# Design review of a nanobody against TrmO

An arginine on a strand, a short way along the chain from an isoleucine and an aspartate, marks this site on TrmO, a tRNA methyltransferase from Bacillota. All structures and outcomes here are computed rather than measured, and each effect reflects how a predicted interface is rated.

Target sequence: MSQSLLLQPIGIVRTDFPDKFGIPHQGTIAASLPGTIILNPEYRKEGILRGLESYSHLWVIWCFSRSSGWSVTVRPPRLGGKKRLGVFATRSPNQPNSLGLTAVKISEVNEAGFTISILGADLADGTPLYDIKPYLPYCDSIPCALPGISAGPLPHLCVRIPETLQELIPADKRSVLISILQLDPRPAYQHDPYGIYHMEYAGMDLSFQVHDTFWK

Starting nanobody: EVQLVESGGGLVQAGGSLRLSCAASGFTVSNEVIDWYRQAPGKQRVVVASILREDYINYSNSVKGRFTISRDNAKNTVYLQMNSLKPEDTAVYYCAAILFNRSRGRTDTYWGQGTQVTVSS

Backbone model:
Amino acid sequence: MSQSLLLQPIGIVRTDFPDKFGIPHQGTIAASLPGTIILNPEYRKEGILRGLESYSHLWVIWCFSRSSGWSVTVRPPRLGGKKRLGVFATRSPNQPNSLGLTAVKISEVNEAGFTISILGADLADGTPLYDIKPYLPYCDSIPCALPGISAGPLPHLCVRIPETLQELIPADKRSVLISILQLDPRPAYQHDPYGIYHMEYAGMDLSFQVHDTFWK
Amino acid sequence: EVQLVESGGGLVQAGGSLRLSCAASGFTVSNEVIDWYRQAPGKQRVVVASILREDYINYSNSVKGRFTISRDNAKNTVYLQMNSLKPEDTAVYYCAAILFNRSRGRTDTYWGQGTQVTVSS
């Protein structure tokens, strides 16, 4: 017998990333990015968050917002689109079930308000969440694991912000913005050295260029 | 300054309809979490409808199929269409906005003053 599983959202996450272009890579780049989980009304029941404040970290299960099917192989952005890997050797949205899995830090549990304040949610604002689970270090941490072909640091771009523009960026958003730009927010297949790229972050519209000028 | 102003309440016979309006100022209602709550006499304030994004609308079981939440971004207003009203729907109805405060990394909830709905049998 075969059986389908129907998942329903339990809530949404609010973040400073308003759309897909500015979405950082899952779980690594903006470890201090603030966000808030807001439960859907049917789950705003007394006690549903009881005990969650004793944990420091939470798994968030979410879904990529696309639906055009899946692929046997993909070209991961981390490898610059140069190599194909089997889709299950990646965390690609082009898998048969486009689920995301992100570990986040809990900064506050608001039991009466049915919200959870979190850090490190590399998700677009308003992303629906399908489940949450406490992070259990004795089960979930495997420090000796091999990273496979995904090993190696992502190249960091040198980020330059003109002094006059730097003053327009709120001080509490500057370090996060620099971190996002250092890890190259451009689409993987469209690296034009003369192109002007646009993104939206924290209520700001930004324009930037990327030059391949890094020397030793 | 964030403000929410409800209107459209009143007295209606059972089976009737009302449309509540929540006019917002100090923020844009598009893509924000906006709730309708109600508080019956002697009872706790409870959520009845929520619009989190255009694609995500949730209702409590007691109003599902009878109430419809919607938003008009041009008027910066959220509506609650209430059909097939019952005496049990008698309450003060409140609009609430759950806004993300980027400087604090958490949400703040803003409430309207409420509008009375009375459903007579």

Numbering is sequential along each chain, without an antibody scheme. Every substitution is in the binder, and each variant is compared with the reference, the best design so far, which is initially the starting nanobody.

1. Glycine in place of Ser50 and lysine in place of Tyr56 are flagged for a large predicted affinity loss. In the reference, CDR2 rests Ser50 against target Pro41 and Tyr56 against target Pro9 and Pro128. Glycine removes a side chain and lysine brings a charge to nonpolar rings, so either could weaken this packing. The variant cannot be placed reliably, leaving its contacts unknown.

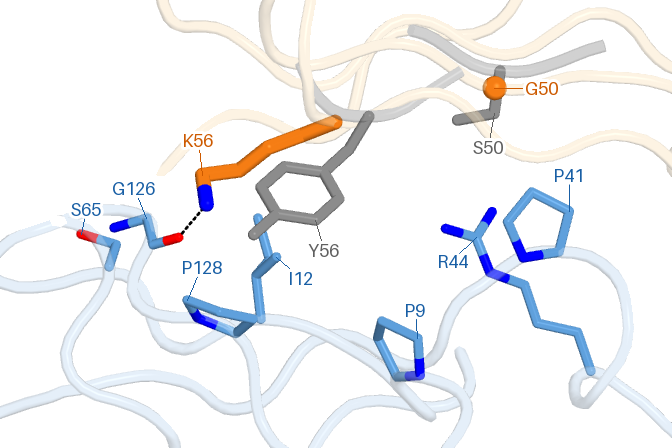
Lysine in place of Tyr56 and glycine in place of Ser50, with old side chains gray, new ones orange, and target residues including Pro9, Pro41 and Pro128 blue. In every panel, a dashed line is a polar contact in that particular model; the text follows the consensus of the predictions, so the two can differ.

2. Computed against the reference, glutamate in place of both Arg53 and Phe100 is strongly negative for binding. Arg53 in CDR2 normally hydrogen bonds to the backbone of target Asp125, while Phe100 in CDR3 lies on target Arg14, Thr15 and Gly35. No dependable complex emerges. Lost aromatic packing and repulsion from target Asp16 and Asp125 are both plausible causes.

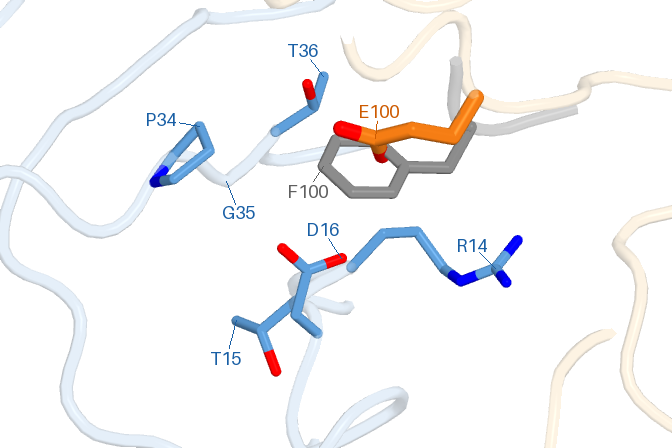
Glutamate in place of Phe100, overlaid on the reference pose beside target Arg14, Thr15, Asp16 and Gly35.

3. Assuming the binder acquires serine in place of Asn31 and tyrosine in place of Arg102, the complex is predicted to be about as stable as before. In CDR1, Asn31 only grazes target Arg14, whereas Ser31 makes a backbone hydrogen bond with it. In CDR3, Tyr102 still lies against target Asp16 but gives up the salt bridge to it and a backbone hydrogen bond with target Lys173. A gain and a loss may cancel, and neither substitution is kept from this variant.

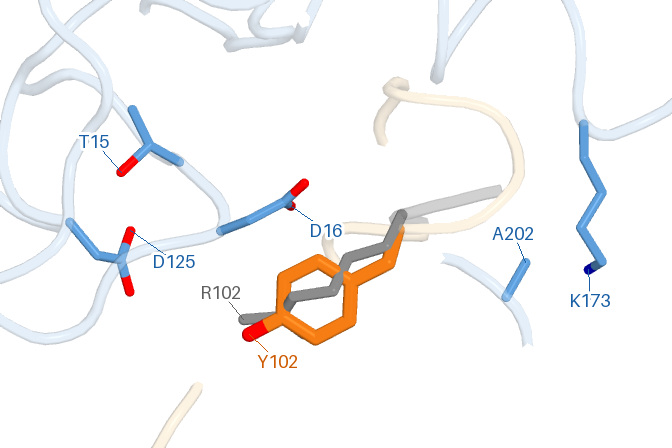
Tyrosine in place of Arg102, with target Thr15, Asp16, Asp125 and Lys173.

4. Glutamate in place of Tyr56 and histidine in place of Phe100 are flagged for a steep fall in predicted affinity. Both original rings provide packing, Tyr56 on target Pro9 and Pro128, and Phe100 around target Arg14. More polar replacements probably suit those surfaces poorly, although the modelled complex is too uncertain to show it.

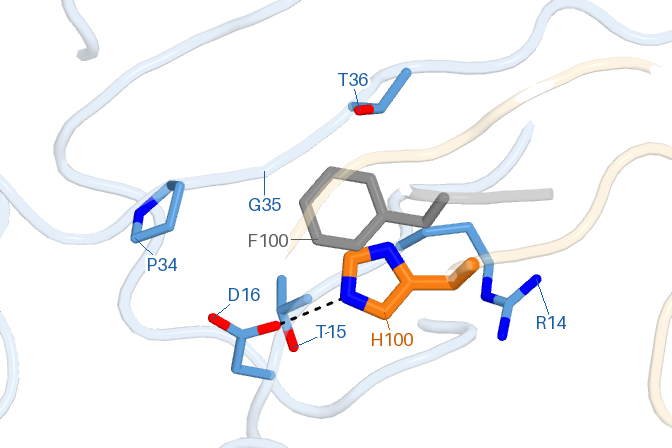
Histidine in place of Phe100, with target Arg14, Thr15, Gly35 and Thr36.

5. Computed against the reference, serine in place of Asn31 with asparagine in place of Arg53 is strongly positive for binding. Ser31 again forms its backbone hydrogen bond with target Arg14, while Asn53 lets go of target Asp125 and Gly126. Elsewhere, binder Leu52 now meets target Arg14, and binder Arg102 gains a hydrogen bond to the backbone of target Thr15 and a salt bridge with target Asp125. Ser31 may pay off when Arg102 is present, but neither substitution is tested alone. Both carry forward in the new reference.

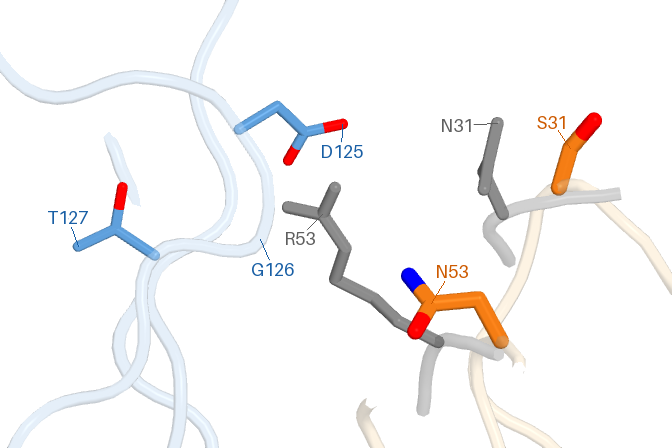
Asparagine in place of Arg53 and serine in place of Asn31, with target Asp125, Gly126 and Thr127.

6. Assuming the binder acquires tryptophan in place of Glu32 and aspartate in place of Phe100, the complex is expected to be far less stable. Glu32 in CDR1 forms a salt bridge with target Arg14, which Trp32 merely brushes. Asp100 hydrogen bonds to target Thr36 but no longer covers target Arg14 and Thr15. Other contacts shift too: binder Ile98 moves from target Ile38 to Thr115, and binder Tyr37 loses a hydrogen bond to target Arg44. Stripping partners from target Arg14 is a likely cause.

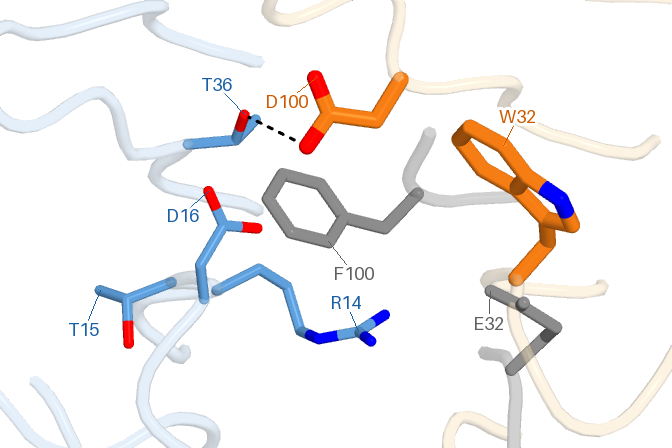
Aspartate in place of Phe100 and tryptophan in place of Glu32, with target Arg14, Thr15, Asp16 and Thr36.

7. Glutamate in place of Asp35 and tryptophan in place of Thr107 are flagged for a large loss of modelled affinity. In the reference, Asp35 in CDR1 pairs with target Arg44, and Thr107 in CDR3 sits against target Thr36. Glutamate keeps the charge but reaches farther, and tryptophan is much bulkier than threonine. Crowding is possible at either position, though there is no trustworthy pose to check.

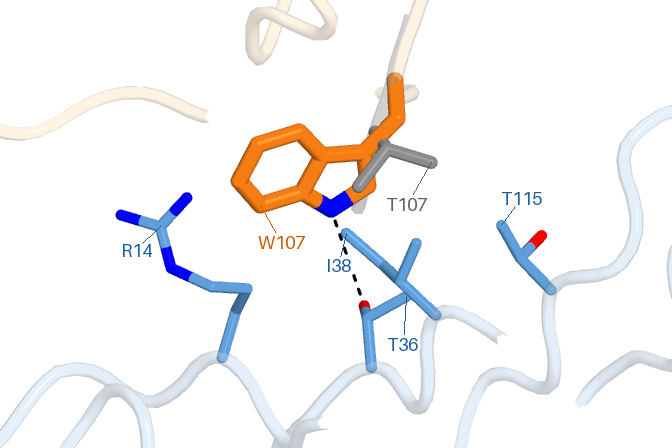
Tryptophan in place of Thr107, with target Arg14, Thr36, Ile38 and Thr115.

8. Computed against the reference, aspartate in place of both Glu32 and Gly105 is strongly negative for binding. The shorter acid at position 32 may struggle to keep the salt bridge with target Arg14. Gly105 makes a backbone hydrogen bond with target Thr36, and adding a side chain could distort that part of CDR3. Both explanations are tentative, since the variant's position on the target is unresolved.

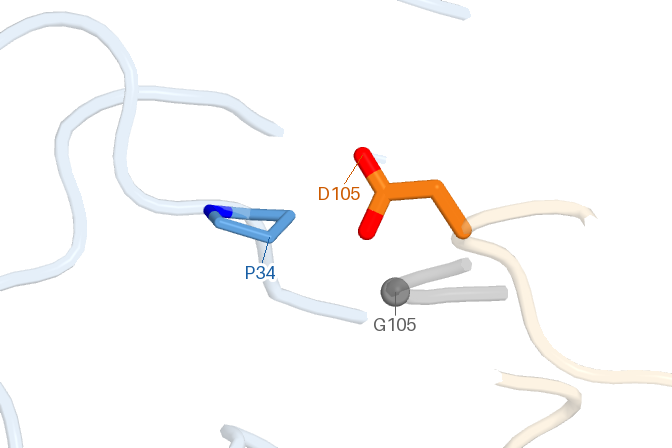
Aspartate in place of Gly105, with target Pro34.

9. Assuming the binder acquires proline in place of Asp35 and valine in place of Ile98, the predicted complex is much less stable. Proline cannot form the salt bridge with target Arg44 and may strain the binder's backbone. Valine shortens the CDR3 side chain that rests on target Ile38. No reliable arrangement is found, and the two effects cannot be separated.

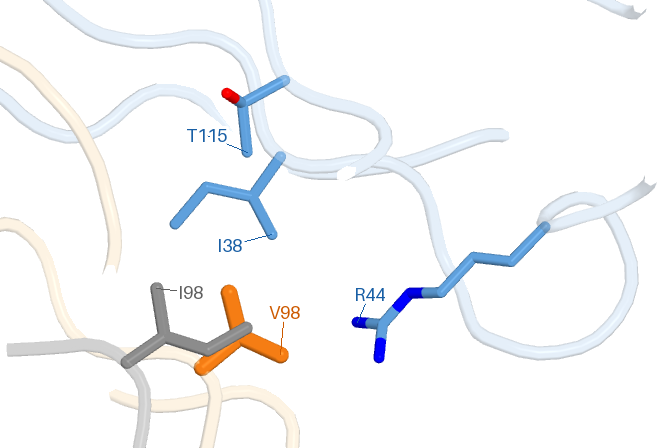
Valine in place of Ile98, with target Ile38, Arg44 and Thr115.

10. Glycine in place of Asp35 and tryptophan in place of Tyr56 are flagged for a sharp drop in predicted affinity. Glycine removes the acidic partner of target Arg44. In this reference, Tyr56 lies against target Ile12 and Asn40 and hydrogen bonds to the latter, a fit that a larger ring may not reproduce. The variant's own contacts are too uncertain to describe.

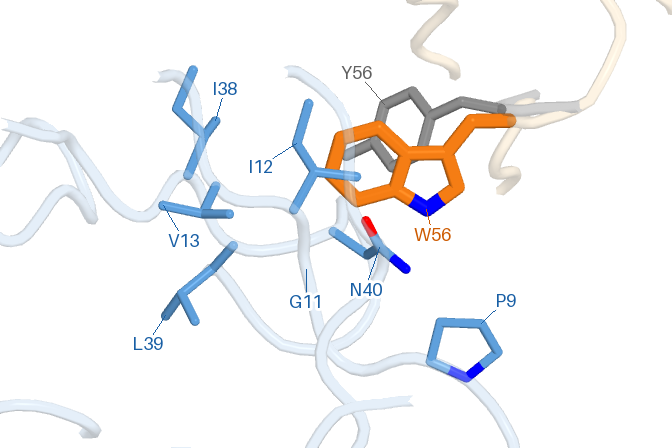
Tryptophan in place of Tyr56, overlaid on the reference pose beside target Pro9, Ile12, Ile38 and Asn40.

11. Computed against the reference, glutamine in place of Phe100 with histidine in place of Arg102 is negative for binding. Gln100 stays on target Arg14 but leaves target Thr15 and Thr36. His102 only skims target Asp16 and Lys173, losing arginine's hydrogen bonds and its salt bridges with target Asp16 and Asp125. Binder Gly105 also loses its bond to target Thr36. The retained contact with target Arg14 may explain why this loss is milder than in other variants that replace Phe100.

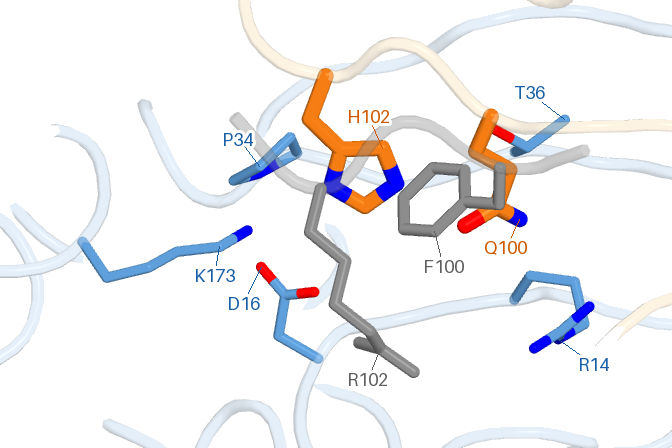
Histidine in place of Arg102 and glutamine in place of Phe100, with the old binder overlaid on the new pose beside target Arg14, Asp16, Thr36 and Lys173.

12. Assuming the binder acquires arginine in place of Asn53 and asparagine in place of Tyr56, the complex is predicted to be more stable. Asn53 has no lasting contact, whereas the restored arginine makes both a salt bridge with target Asp125 and a hydrogen bond to its backbone. Asn56 trades tyrosine's contacts with target Ile12 and Asn40 for a hydrogen bond to the backbone of target Gly126, and binder Arg106 gains packing against target Glu108. Together the substitutions appear to fasten CDR2 to adjacent target residues. Both carry forward in the new reference.

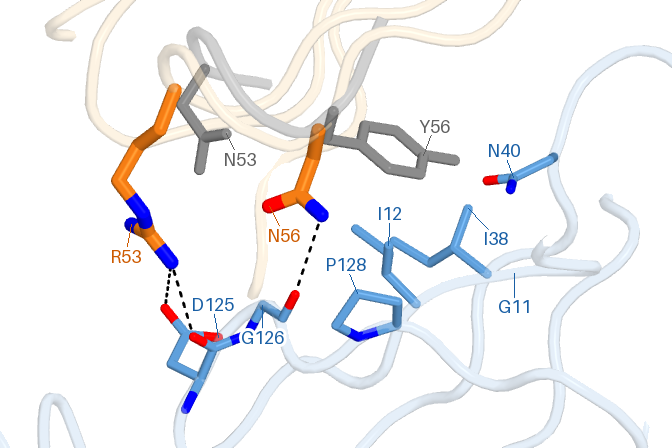
Asparagine in place of Tyr56 and arginine in place of Asn53, with target Ile12, Asn40, Asp125 and Gly126.

13. Tryptophan in place of Glu32 and phenylalanine in place of Arg53 are flagged for a large computed affinity loss. The original side chains form salt bridges with target Arg14 and Asp125, respectively. The variant finds no convincing pose, which suggests that aromatic bulk does not make up for losing both charge pairs.

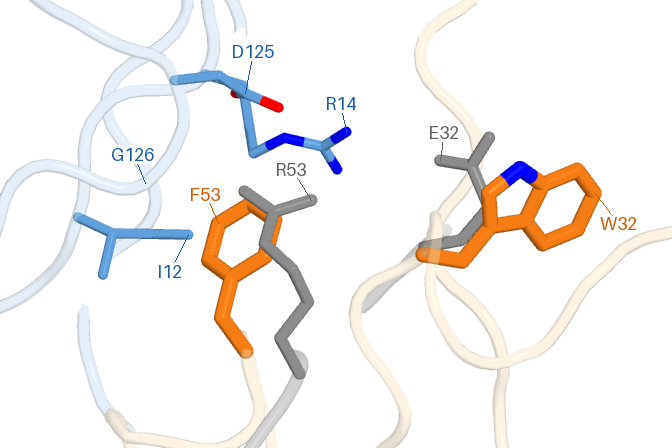
Phenylalanine in place of Arg53 and tryptophan in place of Glu32, with target Ile12, Arg14, Asp125 and Gly126.

14. Computed against the reference, serine in place of Arg53 with lysine in place of Ile57 is strongly negative for binding. Ser53 loses hold of target Asp125, and position 57 makes no consistent contact before or after. Binder Asn56, Leu52 and Val47 also lose contacts with target Gly126, Arg14 and Arg44, respectively. Variant 5 fares well without Arg53, so the arginine may matter more alongside Asn56, or Lys57 may unsettle CDR2.

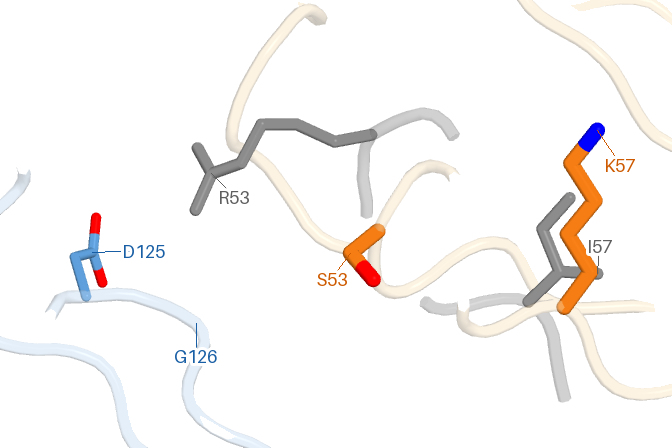
Serine in place of Arg53 and lysine in place of Ile57, with target Asp125 and Gly126.

15. Assuming the binder acquires tryptophan in place of Val33 and aspartate in place of Arg102, the modelled complex is far less stable. Trp33 in CDR1 settles against target Ile12 and Ile38, which valine scarcely reaches. Asp102, however, keeps only a faint contact with target Lys173 and is probably repelled by target Asp16. Binder Asn56 also loses its bond to target Gly126, and binder Arg106 its packing on target Glu108. The added nonpolar contact does not appear to offset these losses.

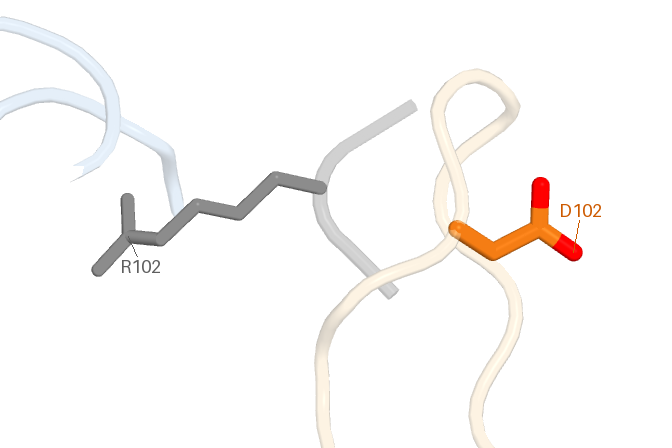
Aspartate in place of Arg102, with the old binder overlaid on the new pose and no target residue near enough to draw.

Variant 12 is the best design overall. It differs from the start by serine in place of Asn31 and asparagine in place of Tyr56, with position 53 back at arginine. Its predicted binding is far better than the start's, and its interface is modelled with moderate confidence.

Final nanobody: EVQLVESGGGLVQAGGSLRLSCAASGFTVSSEVIDWYRQAPGKQRVVVASILREDNINYSNSVKGRFTISRDNAKNTVYLQMNSLKPEDTAVYYCAAILFNRSRGRTDTYWGQGTQVTVSS

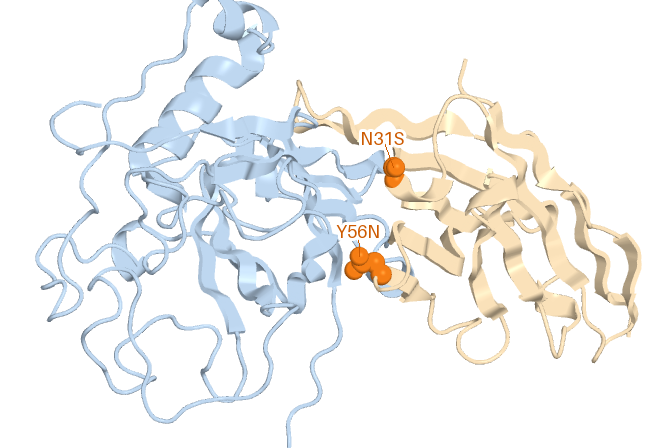
The whole final complex, with the target pale blue, the binder pale orange, and side chains that differ from the start as orange spheres.

The predictions favor a binder that surrounds target Arg14 with a backbone hydrogen bond from Ser31, a salt bridge from Glu32, and nonpolar packing from Leu52 and Phe100. They also favor matched charges across the site: binder Asp35 with target Arg44, and binder Arg53, Arg102 and Arg106 with target Asp125, Asp16 and Glu108, respectively. Alongside Arg53, a small polar side chain at binder position 56 suits the backbone of target Gly126. Binder Ile98 covers target Ile38, the compact Gly105 and Thr107 fit against target Thr36, and binder Val47, Ser50 and Asn58 gather around target Pro41.

Because the substitutions come in pairs, advice on any single position is an inference. With that limit, the predictions disfavor polar or acidic replacements for binder Phe100, an acid at position 102, changes to the length or charge of Glu32 and Asp35, and added bulk at positions 105 and 107.